# Side-chain swaps in a nanobody against an HPt domain-containing protein

The target was the HPt domain-containing protein of Pseudoduganella rivuli.

Target sequence: MRWNSVAACRMAWCFSPNLSISMKCAAMCAPAAPRPCASACATPPRFPSMAYRHIDPSKLLATVGGDVAGYRQLAGIYLATTPAIHEQLQQALAGGDCQRTARACHTLKTSVLLVGASEFGDMLQALERFAQHDEQAVLPLARAEVARLFSLVEEEVRQSLSD

Starting nanobody binder, numbered sequentially along its chain: QVQLQESGGGLVQAGGSLRLSCAVSGIDFEFARLYWYRQAPGKQRELVAIIPGDWLRLYADSAKGRFTISRDNTKNTVYLQMDNLKPEDTAVYYCNAKRGRASYWGQGTQVTVSS

None of these binders was made or assayed, and every structure and binding effect described is a prediction.

## Round 1: R33→W

With R33→W, predicted binding came out about equal to that of the starting design, which remained the reference. In the binder's CDR1, arginine had lain against target F130 and formed a salt bridge with E135. Tryptophan gave up that bridge but spread over target R129, F130 and H133, while binder K98 packed against E135. The added packing may have offset the lost charge pair.

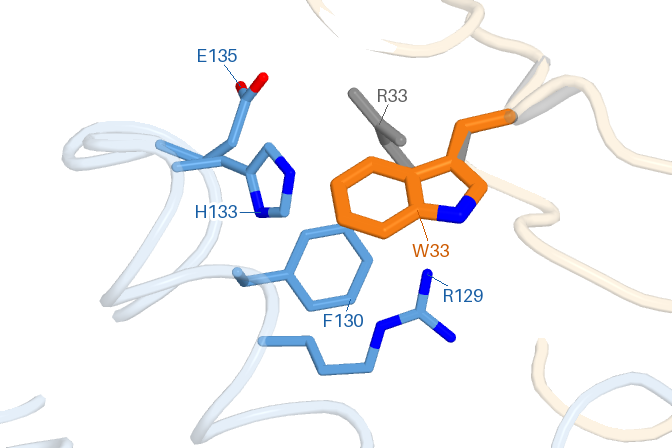
R33→W beside target R129, F130, H133 and E135, with the old side chain gray, the new one orange and target residues blue. The close-ups each come from a single predicted structure, whose polar contacts are dashed; some don't hold up in repeat predictions, and the text doesn't count them.

## Round 2: R33→Q + L58→M + Y59→H + K98→F

Under R33→Q + L58→M + Y59→H + K98→F, computed affinity fell steeply, and no reliable binding geometry emerged. Binder R33 and K98, the latter in CDR3, had been the salt-bridge partners of target E135. Neutralizing both plausibly left that carboxylate poorly compensated, although the CDR2 swaps near target L141 and A142 could also have contributed.

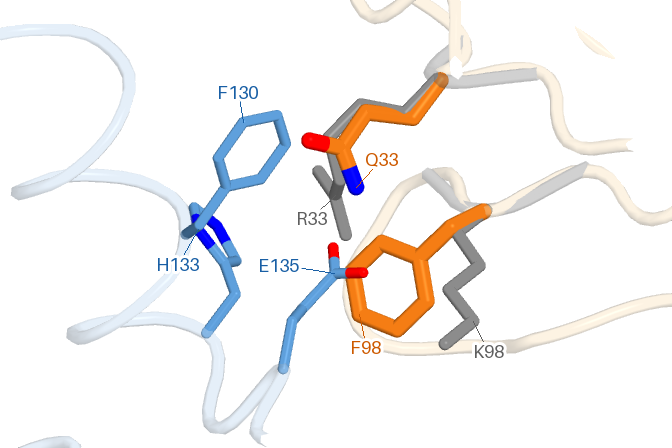
R33→Q and K98→F near target F130, H133 and E135, with the variant laid onto the earlier pose.

## Round 3: R33→Y + W55→H + Y59→M + K98→R

Carrying R33→Y + W55→H + Y59→M + K98→R, the binder was predicted to attach far less firmly. Position 98 stayed positive, but position 33 lost its charge, and a smaller ring replaced the CDR2 tryptophan that had rested on target D122. The complex could not be modelled with confidence, and no single swap could be blamed.

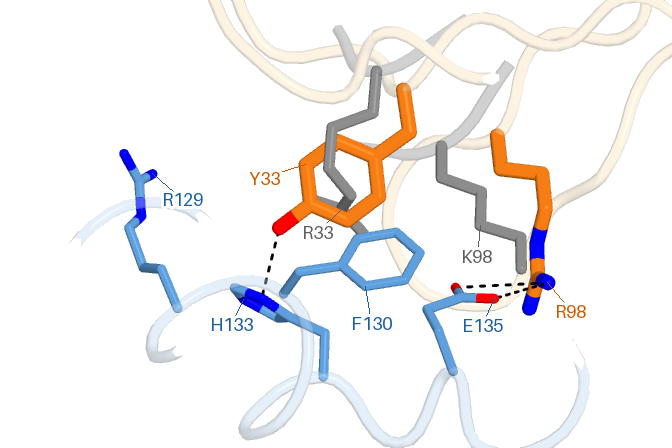
R33→Y and K98→R with target R129, F130, H133 and E135.

## Round 4: P52→H

The P52→H variant gained greatly in predicted affinity and became the reference. Proline in CDR2 had packed against target F130, and histidine kept the same partner, so the contacts alone did not explain the gain. A flat imidazole may have fitted the phenyl ring better, or removing proline may have let the loop settle differently.

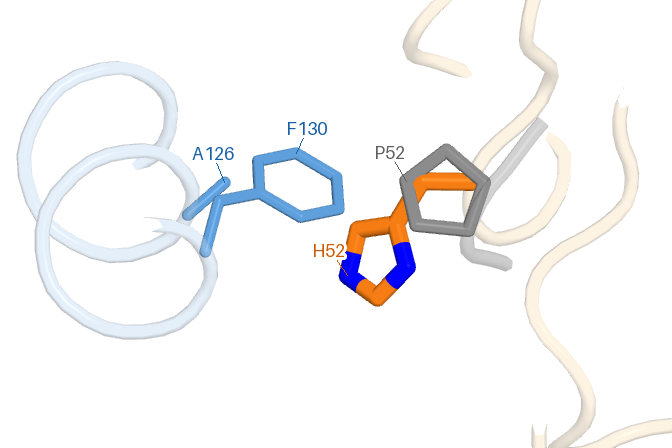
P52→H beside target A126 and F130.

## Round 5: L58→Y

L58→Y, applied to the new reference, yielded a much looser binder in the calculation, with no dependable pose. This CDR2 leucine had nestled against target L141 and A142, a nonpolar patch suited to an aliphatic side chain. Tyrosine's longer, rigid ring and its hydroxyl were probably hard to accommodate there.

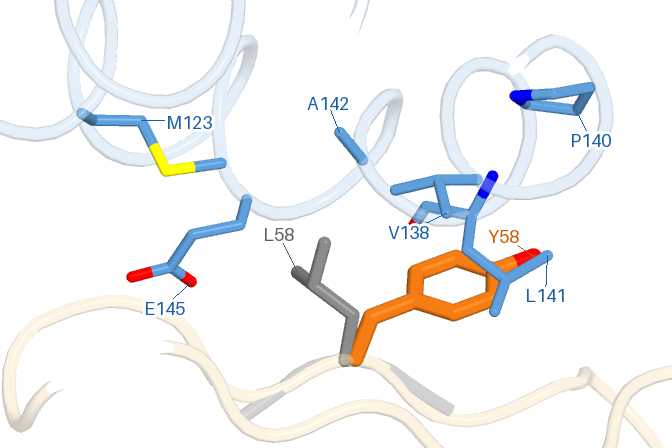
L58→Y near target M123, V138, L141 and A142, with the variant laid onto the earlier pose.

## Round 6: R101→K

The thing to know about R101→K was that it left the modelled interaction essentially alone. The CDR3 arginine had hydrogen-bonded to the backbone of target Q132 and paired with D134, whereas lysine found no lasting partner. Those polar contacts apparently contributed little, perhaps because water competed for them. The reference kept R101.

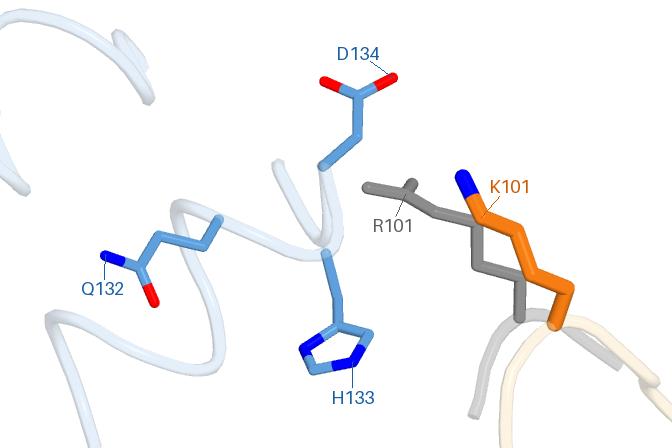
R101→K beside target Q132, H133 and D134.

## Round 7: I50→L + L58→N + Y59→A + G100→N

With I50→L + L58→N + Y59→A + G100→N, predicted binding came out far weaker than for the reference, and the binder's placement was uncertain. Binder I50 had touched target F130 and V138, while Y59 and G100 had only grazed the target. A polar amide replacing L58 against nonpolar target L141 and A142 was a plausible cause, though it was not isolated.

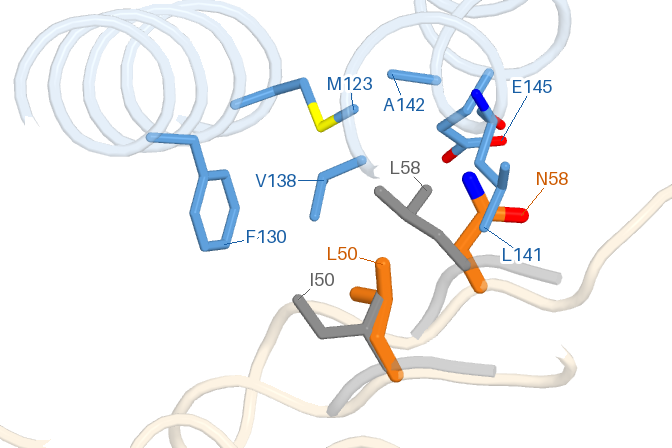
L58→N and I50→L near target F130, V138, L141 and A142, with the variant laid onto the earlier pose.

## Round 8: K98→R

Under K98→R, computed affinity held about steady, and the reference was unchanged. Arginine formed a salt bridge with target E135 just as lysine had, suggesting that either positive group could serve. This swap was therefore unlikely to have caused the loss in round 3 by itself.

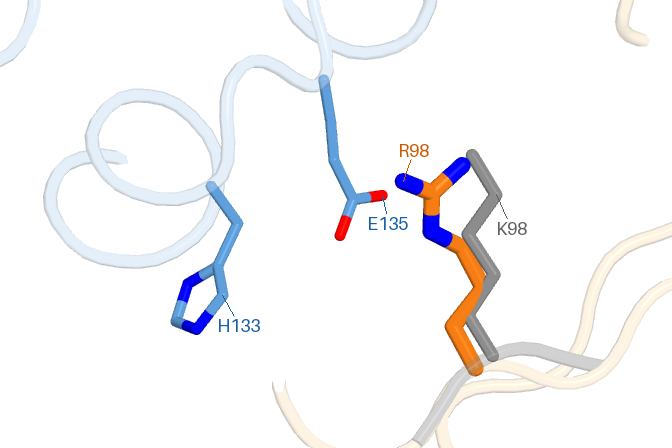
K98→R beside target H133 and E135.

## Round 9: Y59→W

Carrying Y59→W, the binder was expected to attach less firmly. Tyrosine and tryptophan alike only brushed target L141, but binder I50 lost its contact with F130 and picked up L141. The larger ring may have acted indirectly, disturbing how CDR2 sat on the target.

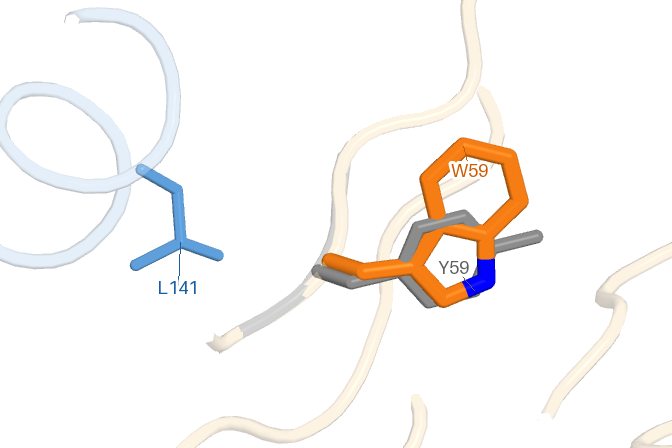
Y59→W beside target L141.

## Round 10: F31→Y

The F31→Y variant kept roughly the predicted affinity of the reference and was not adopted. Neither ring at this CDR1 position made sustained contact with the target, so the added hydroxyl presumably had nothing there to engage or obstruct.

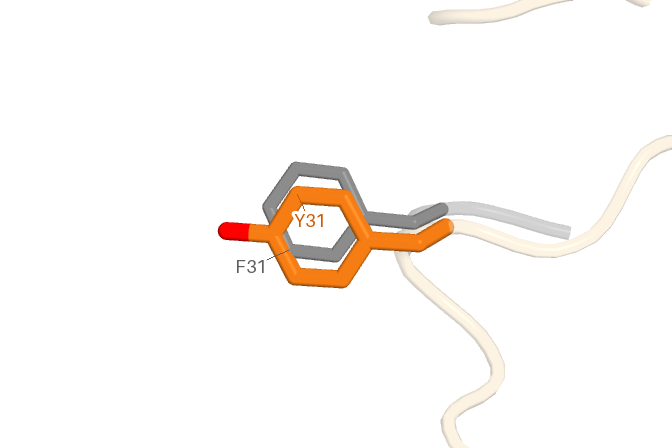
F31→Y, with no target residue close enough to be drawn.

## Round 11: Y35→A

Y35→A yielded a binder about equivalent to the reference in the calculation. Truncating this CDR1 tyrosine removed its hydrogen bond to target E135, while binder K98 gained one to the backbone of target H133. With R33 and K98 still present, the tyrosine's bond may have been redundant. The reference retained Y35.

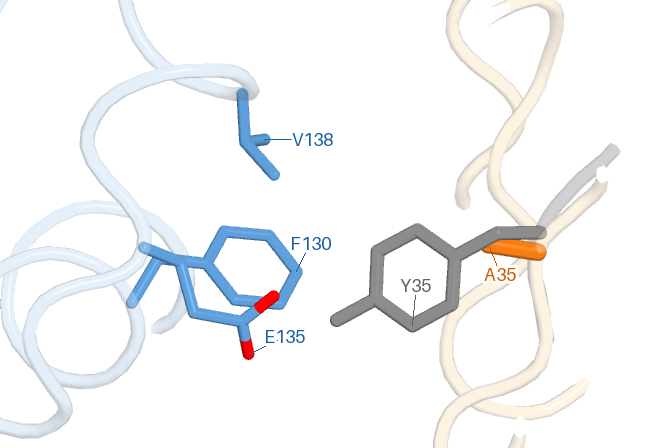
Y35→A beside target F130, E135 and V138.

## Round 12: R101→F

The notable thing about R101→F was that it scarcely altered the predicted interaction. Phenylalanine exchanged arginine's polar links to target Q132 and D134 for packing against H133. Together with round 6, this suggested a permissive position where charge was optional. The reference again stood.

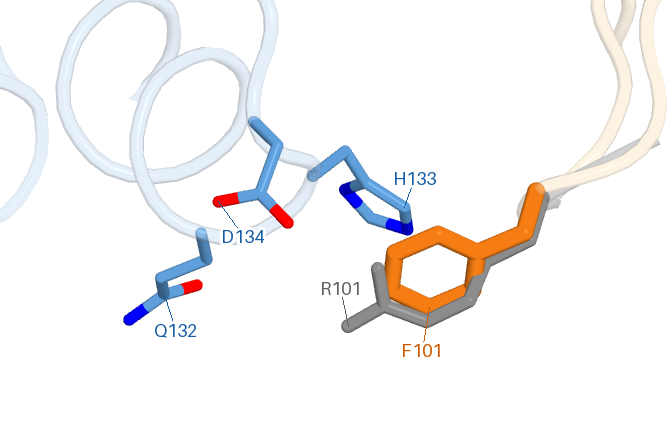
R101→F beside target Q132, H133 and D134.

## Round 13: R33→T + I50→L + K98→R + R101→K

With R33→T + I50→L + K98→R + R101→K, predicted binding came out stronger, and the variant became the reference. Binder T33 still touched target F130 but could not bridge to E135, which R98 now both paired with and packed against. Binder L50 kept target V138 and released F130, and K101 lay against H133.

The swaps at 98 and 101 had each been neutral alone. The gain therefore seemed to come from position 33, position 50 or the combination, which this round could not separate.

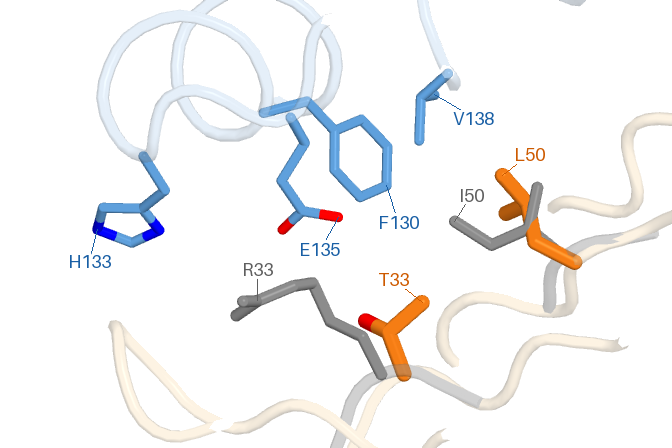
I50→L and R33→T beside target F130, H133, E135 and V138.

## Round 14: Y35→W + H52→R + R98→L + G100→R

Under Y35→W + H52→R + R98→L + G100→R, computed affinity dropped sharply, and no credible pose was found. The set replaced the binder's hydrogen-bonding and salt-bridge partners for target E135, removed the histidine against F130, and added bulk near H133. Any of these could have mattered, but with threonine already at 33, losing R98 probably left E135 without a countercharge.

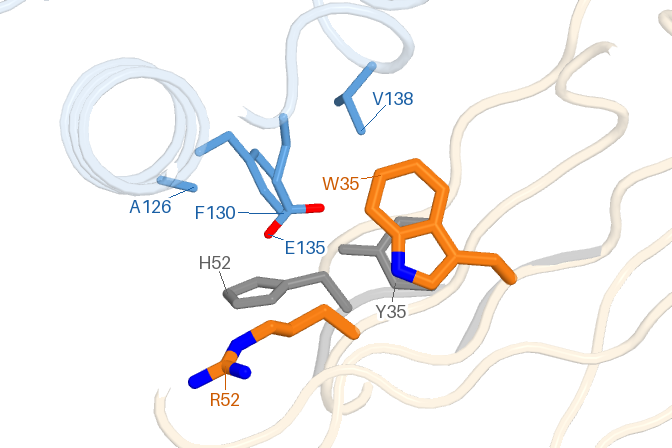
H52→R and Y35→W near target A126, F130, E135 and V138, with the variant laid onto the earlier pose.

## Round 15: Y35→R + L50→V + Y59→R + R98→H

Carrying Y35→R + L50→V + Y59→R + R98→H, the binder was predicted to hold the target much less firmly. Binder R35 took over the salt bridge to target E135, H98 merely packed against that glutamate, and K101 gained a bridge to D134. Binder V50 still reached target V138, and R59 skimmed L141. The contacts gave no clear cause for so large a loss, but supplying salt bridges was evidently not enough.

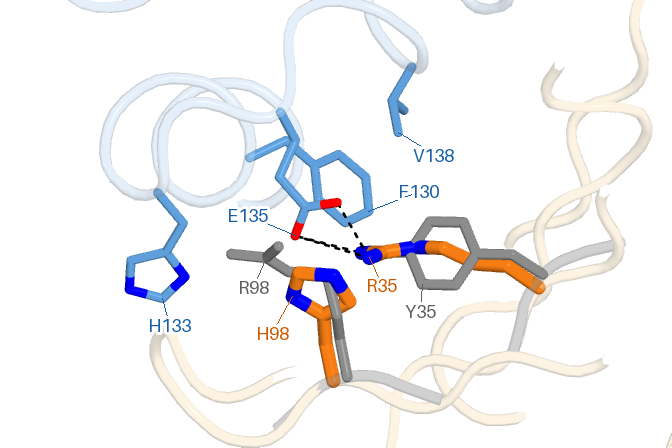
Y35→R and R98→H beside target F130, H133, E135 and V138.

## Round 16: W55→Y + L56→I + Y59→W + G100→D

The W55→Y + L56→I + Y59→W + G100→D variant lost predicted affinity. Binder W55 had covered target D122, M123 and A126, whereas tyrosine offered only a hydrogen bond to D122. Binder I56 kept target M123 and added D122, D100 made no stable contact, and framework L47 lost target A137. Reduced packing may have hurt, but Y59→W had been unfavorable alone and could also have accounted for the decline.

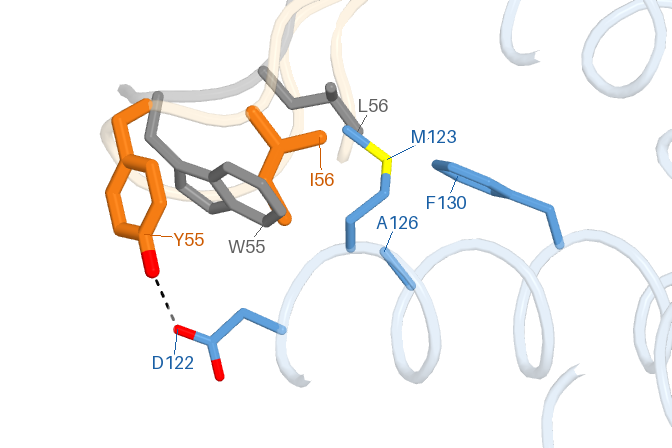
W55→Y and L56→I beside target D122, M123, A126 and F130.

## Round 17: L50→I

L50→I, applied to the reference, yielded a looser binder in the calculation. Isoleucine regained target F130 while keeping V138, so touching more of the target did not help. This reversal isolated one swap from round 13 and supported leucine in that background. Its branch point, farther from the backbone, may have fitted better against V138.

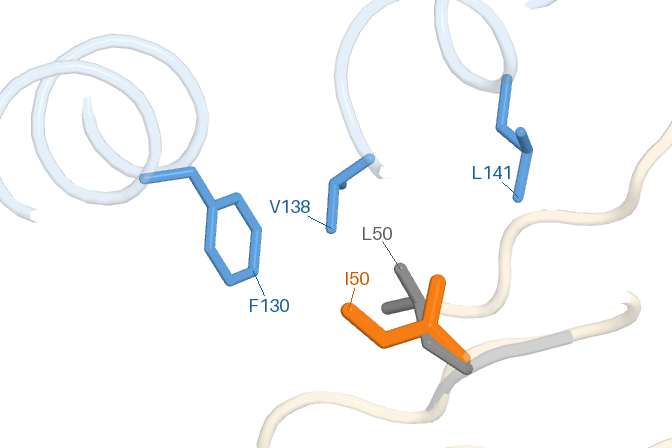
L50→I beside target F130, V138 and L141.

## The resulting design and what the target favored

The best design was that of round 13, carrying R33→T + I50→L + P52→H + K98→R + R101→K. Its interface was modelled with confidence, and its predicted binding was far stronger than at the start.

Final sequence: QVQLQESGGGLVQAGGSLRLSCAVSGIDFEFATLYWYRQAPGKQRELVALIHGDWLRLYADSAKGRFTISRDNTKNTVYLQMDNLKPEDTAVYYCNARRGKASYWGQGTQVTVSS

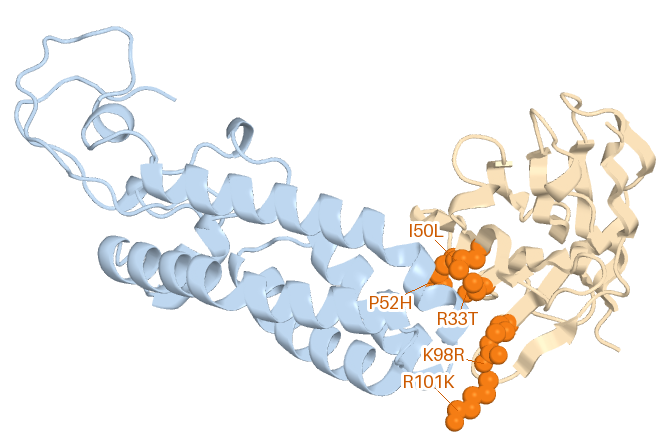
The whole final complex, with the target pale blue, the binder pale orange and side chains that differ from the start as orange spheres.

The predictions favored close-fitting side chains on the target's nonpolar helical surface. Histidine at binder position 52, against target F130, gave the largest gain from a single swap. Leucine suited position 50, against target V138, and position 58, against L141 and A142. Binder L47, W55 and L56 extended the packing across target A137, A126 and M123, though their individual worth was not established.

Among polar contacts, the predictions favored lysine or arginine at binder position 98, facing E135 in the target's loop. Every variant without that charge fared much worse, although each carried other swaps too. Binder positions 31, 33, 35 and 101 tolerated the single swaps tried, and the final salt bridge from framework D61 to target R143 was never probed.

The clearest things to avoid were tyrosine at binder position 58, tryptophan at 59 and a return to isoleucine at 50. Extra bulk or added salt bridges did not reliably improve predicted binding, which appeared to depend more on the shape of the side chains meeting the target's nonpolar patch.